The target is a ZrgA family zinc uptake protein from Maricaulis sp.

Target sequence: MTFTALTAIALVTAAQSAHVHGHAEMAIAVESDGRLQIELTSPAYDFYGFEHAPRNDEQRATTETADATLRQGATLFSLIDGNCTFDTADVSRDQDDAHDEHHHDGHDHEDGHDHEAHHDHHAEHHHEDGHDHEDHHEHHAEHEGHEAEETHGNVRVTYSGRCAAPARISGIATTLFSAFPQLERVDGVFLSEQRQLAFELTPSQERARLPR

Starting minibinder: MTEEEKEKAALVERVAREVEELLEEHGATKELRKMAKFLLRVIQRPGTSLASINGLFSSFKAVVQ

Computed backbone of the complex, before any changes:
Amino acid sequence: MTFTALTAIALVTAAQSAHVHGHAEMAIAVESDGRLQIELTSPAYDFYGFEHAPRNDEQRATTETADATLRQGATLFSLIDGNCTFDTADVSRDQDDAHDEHHHDGHDHEDGHDHEAHHDHHAEHHHEDGHDHEDHHEHHAEHEGHEAEETHGNVRVTYSGRCAAPARISGIATTLFSAFPQLERVDGVFLSEQRQLAFELTPSQERARLPR
Amino acid sequence: MTEEEKEKAALVERVAREVEELLEEHGATKELRKMAKFLLRVIQRPGTSLASINGLFSSFKAVVQ
């Protein structure tokens, strides 16, 4: 019956996306019992050097390396004097919309699983296109794959952890700019039950002080 | 659905409504919208207690007001 009161929440969250290359957003929440949550969001370009799904082995390796770096929350973030540890990191990409496009809905397509060669390997020919039949309609899609258009994917990483001394946190520092040279700025917010701060980090200022 | 889960859902809905009202009343800067978005995600996560929801929301209100 009531477990869903979500409409207002969606409206607020939907109104706030901005997408600027080199600009990441960071948000930190620390509860009085020490529970830590960090959310990092940036255009995928800033982490991978491209915004589409990886198309070859080099791009897959780049994505895997970047994701492994992103999961190292304890290396990327320091909540100074908080004695914090990191438990999980979840990397999520907003390019999910794009895979519908890959099938070119165009088919109405539902036929959308590319080549019938799904696991192709052997002879991708065995398939009747049997799957989903993504098939296309005849169309004009053939020539425009990516006419130099930028995909609009963001990456969001959600970290969870715990600080043994949450009230002692005196500053926030990052190594993000060393890890991802495309980043030019991180706009951050910090919320705890008694303190809040909006701050900016850059390659020349990788640390923000939390006032007392 | 447990009673605690219903109480949390009601609190989350109320916070979301008050956040929207505060942003409309005080003018929603880019930074306030980011903080509001983050607050609403945090309070919905499993394990966030009613006390933490109220405390984080109170901290958010102090930024706005």

Every structure and binding verdict here is a computed prediction, not a measurement.

## Variant 1: position 45

Q: Does threonine in place of the binder's Arg45 hurt or help binding?

A: It is predicted to hurt, so the starting design remains the current lead. From its loop, Arg45 hydrogen-bonds to target Gln37 and forms a salt bridge with target Glu39. Threonine, short and uncharged, loses both interactions.

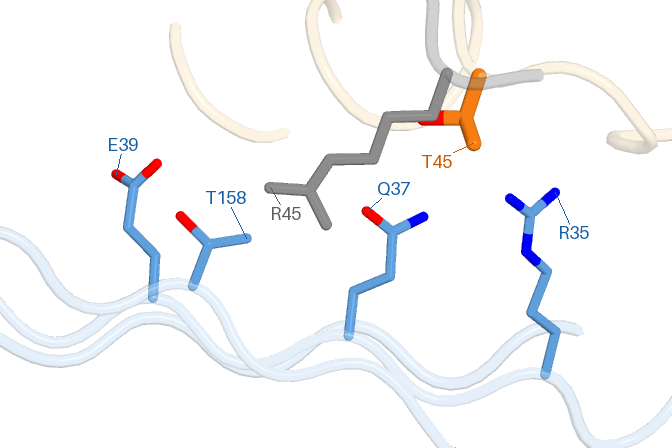
Threonine (orange) in place of Arg45 (gray), with target Arg35, Gln37 and Glu39 (blue). These views use one predicted model apiece and draw its polar contacts as dashes; the text counts only contacts that most of the models share.

## Variant 2: position 56

Q: How does predicted affinity change with arginine in place of Leu56?

A: It falls. Leu56, on helix 3, rests against target Leu191 and Ser192. The variant cannot be placed reliably, perhaps because a long, charged side chain suits this partly greasy spot poorly.

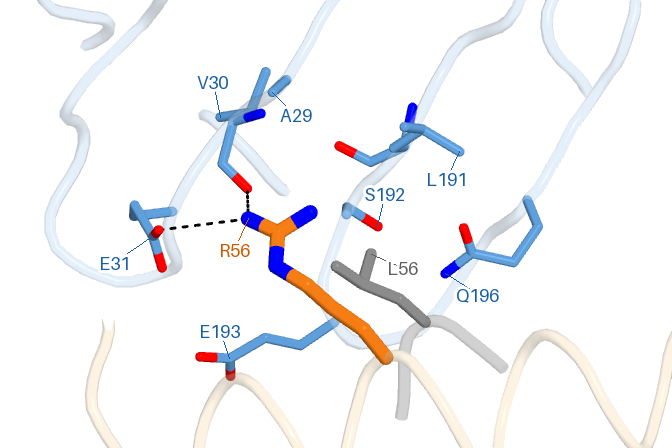
Arginine in place of Leu56, with target Leu191 and Ser192.

## Variant 3: position 63

Q: What should we expect from phenylalanine in place of Val63?

A: Binding is predicted to improve greatly, and this becomes the current lead. Both side chains meet target Gln196 from helix 3, but the aromatic ring probably covers more surface. Binder Met35 also gains contact with target Phe190.

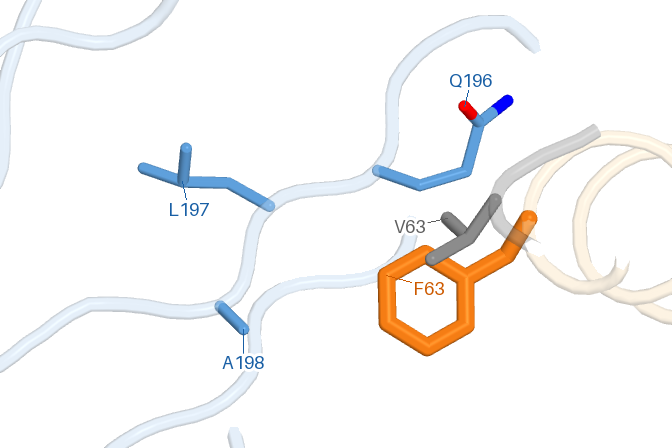
Phenylalanine in place of Val63, with target Gln196, Leu197 and Ala198.

## Variant 4: positions 31, 45 and 63

Q: Would leucine in place of Glu31, methionine in place of Arg45 and alanine in place of Phe63 hurt the binder's grip?

A: Yes, modeled binding weakens sharply. Leu31 adds contact with target Val189, but Met45 loses arginine's hydrogen bond and salt bridge, and Ala63 offers target Gln196 only a methyl group. Either loss could contribute.

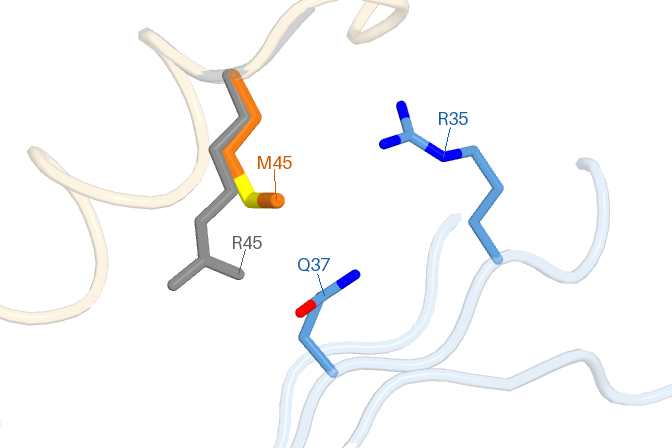
Methionine in place of Arg45, with target Arg35 and Gln37.

## Variant 5: position 39

Q: Is binding gained or reduced with isoleucine in place of Leu39?

A: Greatly reduced, by prediction. This helix 2 residue still touches target Leu191, but binder Met35, Val42 and Leu56 lose target Phe190, Ala29 and Leu191, respectively. Isoleucine branches closer to the backbone, which may unsettle its neighbors.

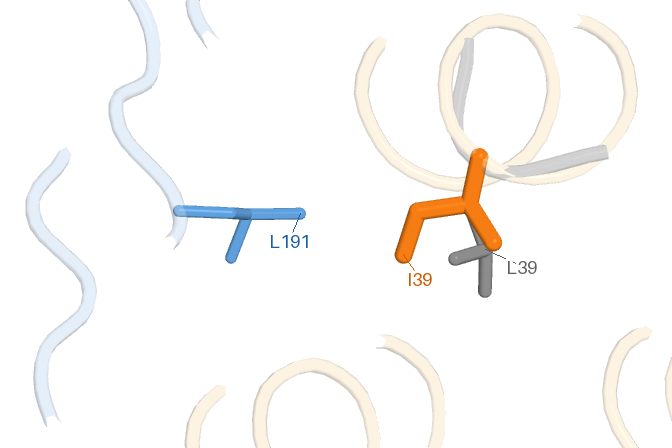
Isoleucine in place of Leu39, with target Leu191.

## Variant 6: positions 34, 41 and 60

Q: True or false: tryptophan in place of Lys34, glutamate in place of Arg41 and methionine in place of Phe60 would outperform the current lead.

A: False, the combination is expected to underperform badly. Trp34 adds packing against target Asp187 and Val189, while position 60 stays peripheral. Glu41 pairs with target Arg156 but faces a like charge in target Glu39, arginine's former partner. That repulsion is one possible cause.

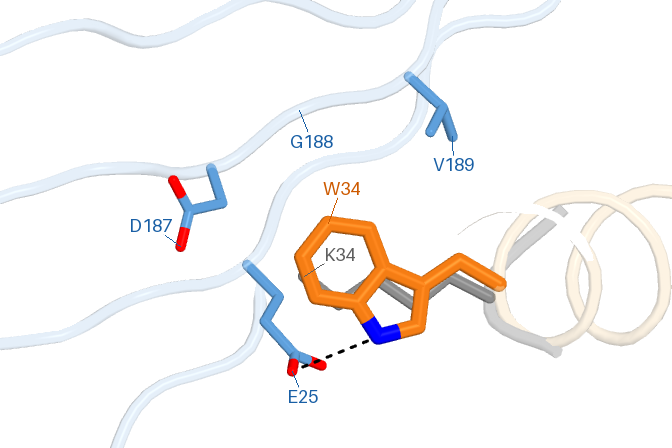
Tryptophan in place of Lys34, with target Glu25, Asp187 and Val189.

## Variant 7: positions 30, 55 and 59

Q: Do glutamine in place of Lys30, alanine in place of Gly55 and threonine in place of Ser59 hurt or help?

A: They hurt predicted binding considerably. Neither residue at position 30 holds a lasting contact, and Ala55 settles against target Glu193. Thr59 keeps serine's hydrogen bond to the target's Ser192 backbone but loses the one to Gln196, which may be part of the cost.

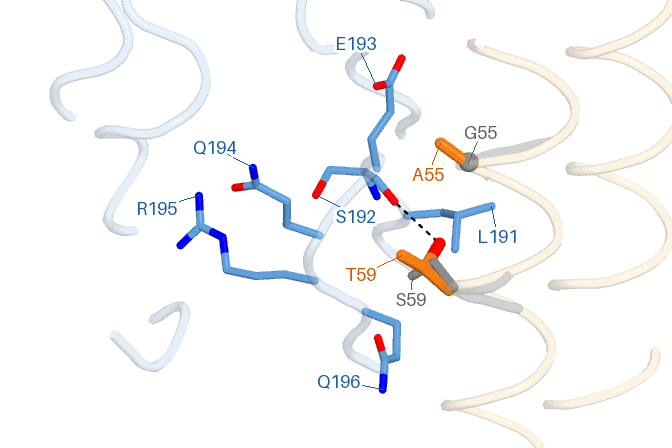
Threonine in place of Ser59 and alanine in place of Gly55, with target Ser192, Glu193 and Gln196.

## Variant 8: positions 48, 55 and 63

Q: What happens to predicted affinity with histidine in place of Thr48, arginine in place of Gly55 and glutamine in place of Phe63?

A: It falls steeply. Thr48 and Gly55 only graze the target, whereas Phe63 lies against its Gln196. Losing that ring is a plausible cause, but the variant's placement is too uncertain to tell.

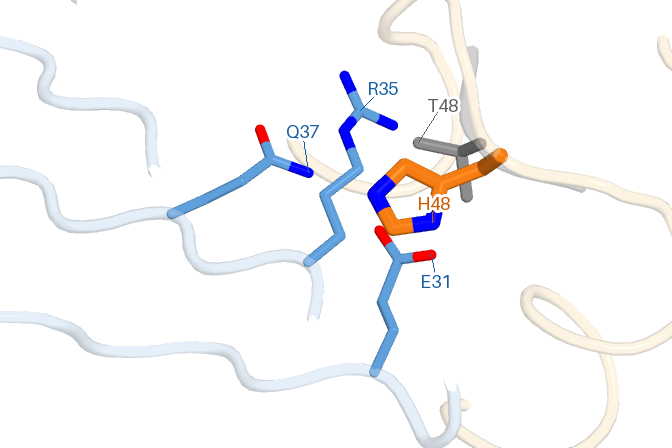
Histidine in place of Thr48, overlaid on the earlier pose, with target Glu31, Arg35 and Gln37.

## Variant 9: position 34

Q: How is methionine in place of Lys34 expected to compare with the current lead?

A: Predicted binding improves, making this the current lead. Lys34, on helix 2, touches target Glu25; methionine keeps that contact and extends across target Asp187, Gly188 and Val189. Despite the nearby acids, a flexible nonpolar chain seems to fit this strand surface better than a positive one.

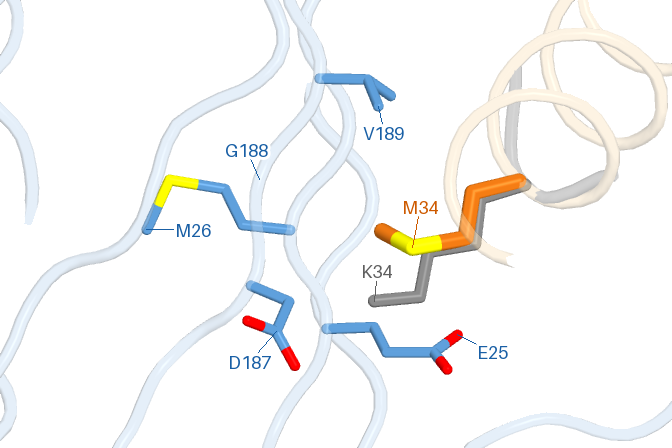
Methionine in place of Lys34, with target Glu25, Asp187, Gly188 and Val189.

## Variant 10: position 59

Q: Would glutamine in place of Ser59 loosen the binder's grip?

A: No, modeled binding holds steady, and serine stays. Glutamine trades hydrogen bonds with target Ser192 and Gln196 for one to the target's Arg195 backbone, apparently an even exchange.

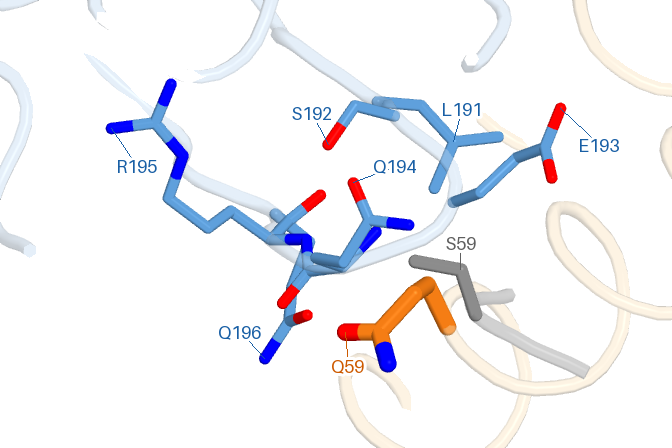
Glutamine in place of Ser59, with target Ser192, Arg195 and Gln196.

## Variant 11: position 16

Q: Is binding gained or reduced with methionine in place of Ala16?

A: Neither; the prediction is about unchanged, and the current lead stands. Alanine, on helix 1, sits against target Ile9. Methionine only brushes it, so the extra length seems to buy nothing.

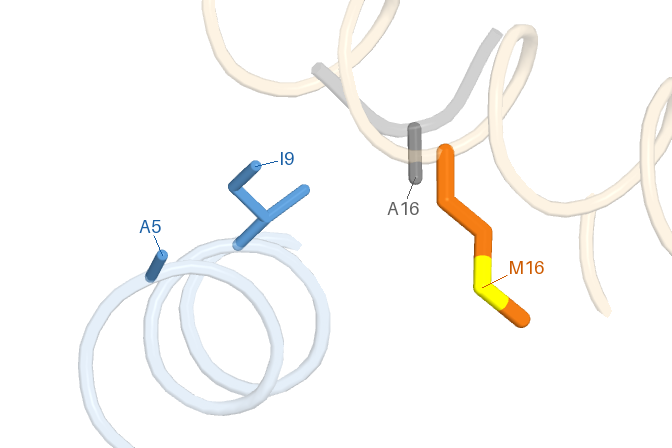
Methionine in place of Ala16, with target Ala5 and Ile9.

## Variant 12: position 55

Q: True or false: arginine in place of Gly55 would beat the current lead.

A: False, they are predicted to roughly tie, so glycine stays. Arginine turns a glancing contact with target Glu193 into a salt bridge. Meanwhile, binder Arg45 loses its bridge to target Glu39, possibly canceling the benefit.

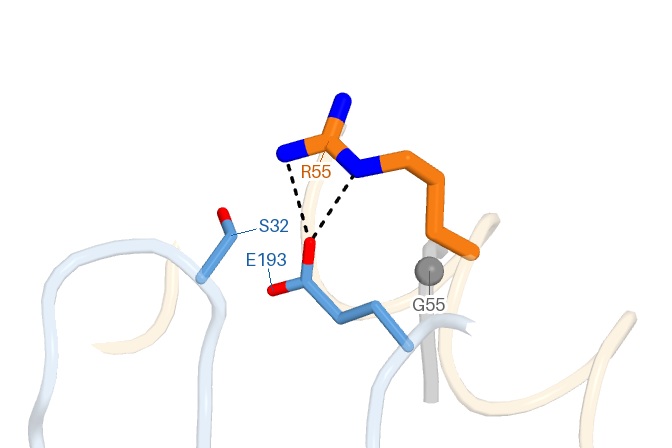
Arginine in place of Gly55, with target Ser32 and Glu193.

## Variant 13: positions 13, 17 and 34

Q: Do glutamine in place of Glu13, isoleucine in place of Arg17 and leucine in place of Met34 hurt or help?

A: They are predicted to hurt. On helix 1, Gln13 keeps the old contacts and Ile17 leans on target Thr4. Leu34 loses target Asp187 and Gly188, suggesting that a branched chain follows this strand less well, though the edit is not tested alone.

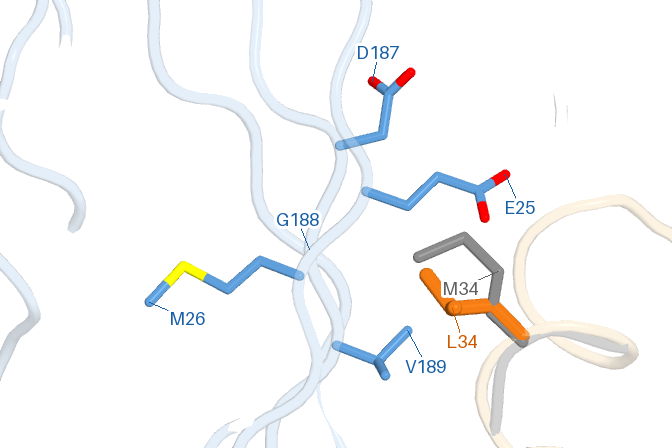
Leucine in place of Met34, with target Glu25, Asp187, Gly188 and Val189.

## Variant 14: position 60

Q: How does predicted affinity respond to methionine in place of Phe60?

A: It holds steady, and phenylalanine stays. Both side chains merely skim target Leu191, so this helix 3 position probably contributes little directly.

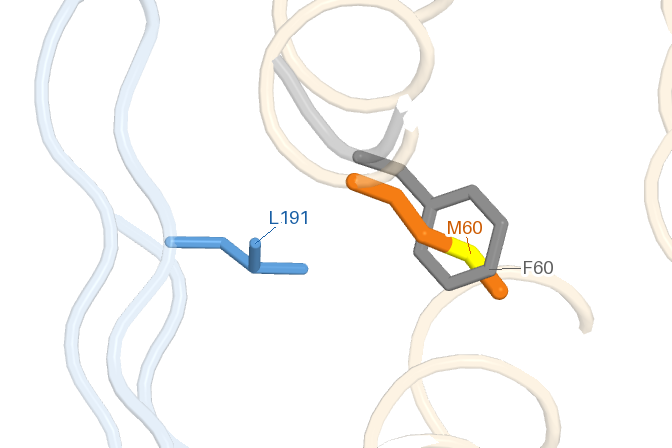
Methionine in place of Phe60, with target Leu191.

## Variant 15: positions 16, 31 and 38

Q: What should we expect from a binder with methionine in place of Ala16, proline in place of Glu31 and leucine in place of Phe38?

A: Predicted binding improves, and all three edits enter the current lead. Met16 touches target Ile9, as alanine does, while Pro31 eases off target Ala198. Leu38 keeps target Ala27, Ile28 and Ala29 but gives up the stretch from Gln37 to Glu39.

Binder Leu39 and Val42 regain target Leu191 and Ala29, respectively, so the smaller leucine may let helix 2 seat better. Those contacts also return in variants that tie, however, and no single edit can take the credit.

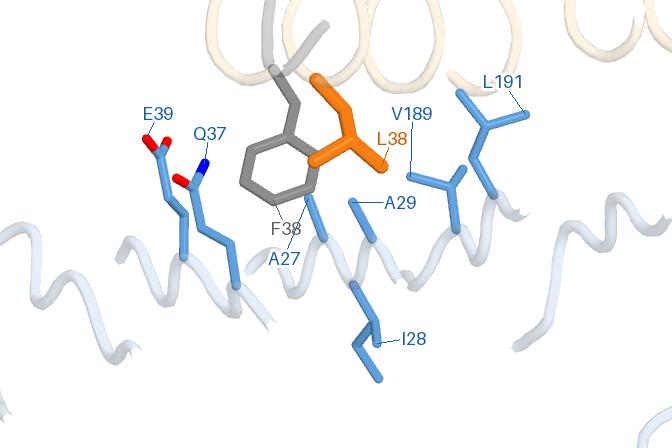
Leucine in place of Phe38, with target Ala27, Ile28 and Ala29.

## Variant 16: position 41

Q: Would tyrosine in place of Arg41 hurt the binder's grip?

A: No, binding is expected to hold steady, and arginine stays. Arg41 bridges to target Glu39 but sits near the target's positive Arg156. Tyrosine sheds both attraction and repulsion and lies against target Gln37 and Thr158, which may balance out.

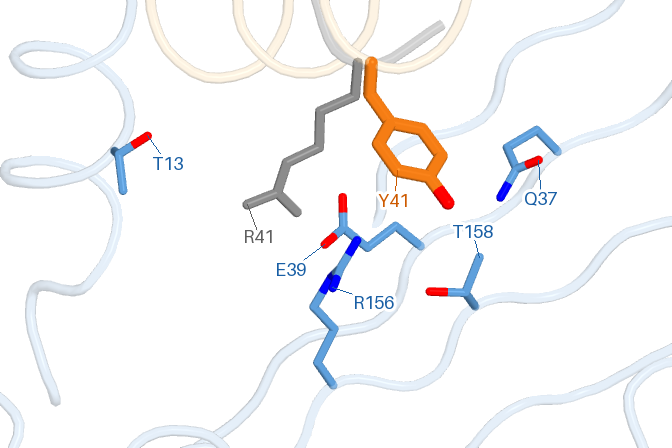
Tyrosine in place of Arg41, with target Gln37, Glu39, Arg156 and Thr158.

## Variant 17: position 40

Q: Is binding gained or reduced with phenylalanine in place of Leu40?

A: Neither, by prediction, so leucine stays. Leu40 touches target Val12 from helix 2, while phenylalanine finds no lasting partner. That contact appears dispensable.

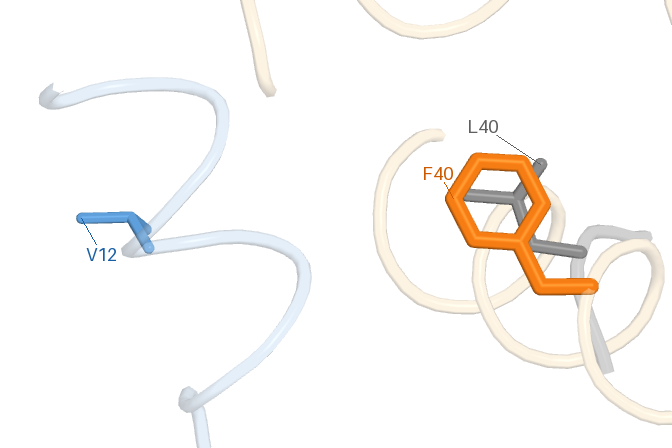
Phenylalanine in place of Leu40, with target Val12.

## What this target wants

Variant 15 is the best design overall, predicted to bind far better than the start. It carries Met16, Pro31, Met34, Leu38 and Phe63.

Final sequence: MTEEEKEKAALVERVMREVEELLEEHGATKPLRMMAKLLLRVIQRPGTSLASINGLFSSFKAFVQ

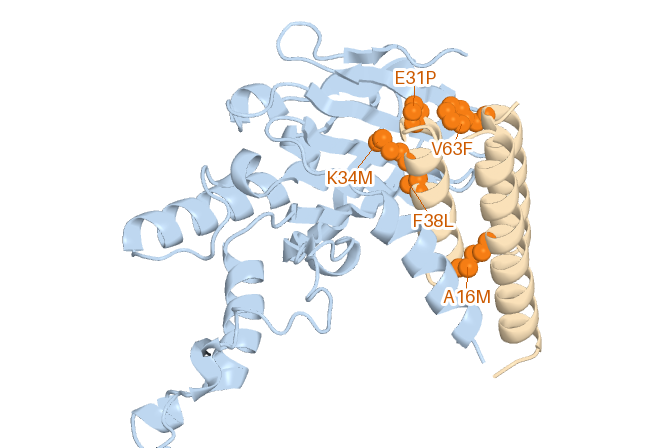
The final complex, with the target pale blue, the binder pale orange and the changed side chains as orange spheres.

The predictions favor a nonpolar face on helix 2, with Met34, Met35, Leu38, Leu39 and Val42 covering the target's strands around Ala27, Ala29, Val189 and Leu191. The clearest individual gains come from flexible methionine at binder position 34 and, on helix 3, aromatic phenylalanine at 63, beside target Gln196.

Around that face, they favor leucine at binder position 56 and arginine at 45, which reaches target Gln37. Position 59 accepts serine or glutamine as a hydrogen-bonding partner, and positions 16, 40, 41, 55 and 60 tolerate the single edits tried.

The edits to avoid, by prediction, are isoleucine at 39, threonine at 45 and arginine at 56. Removing Phe63 also looks risky, although that evidence comes partly from combined edits.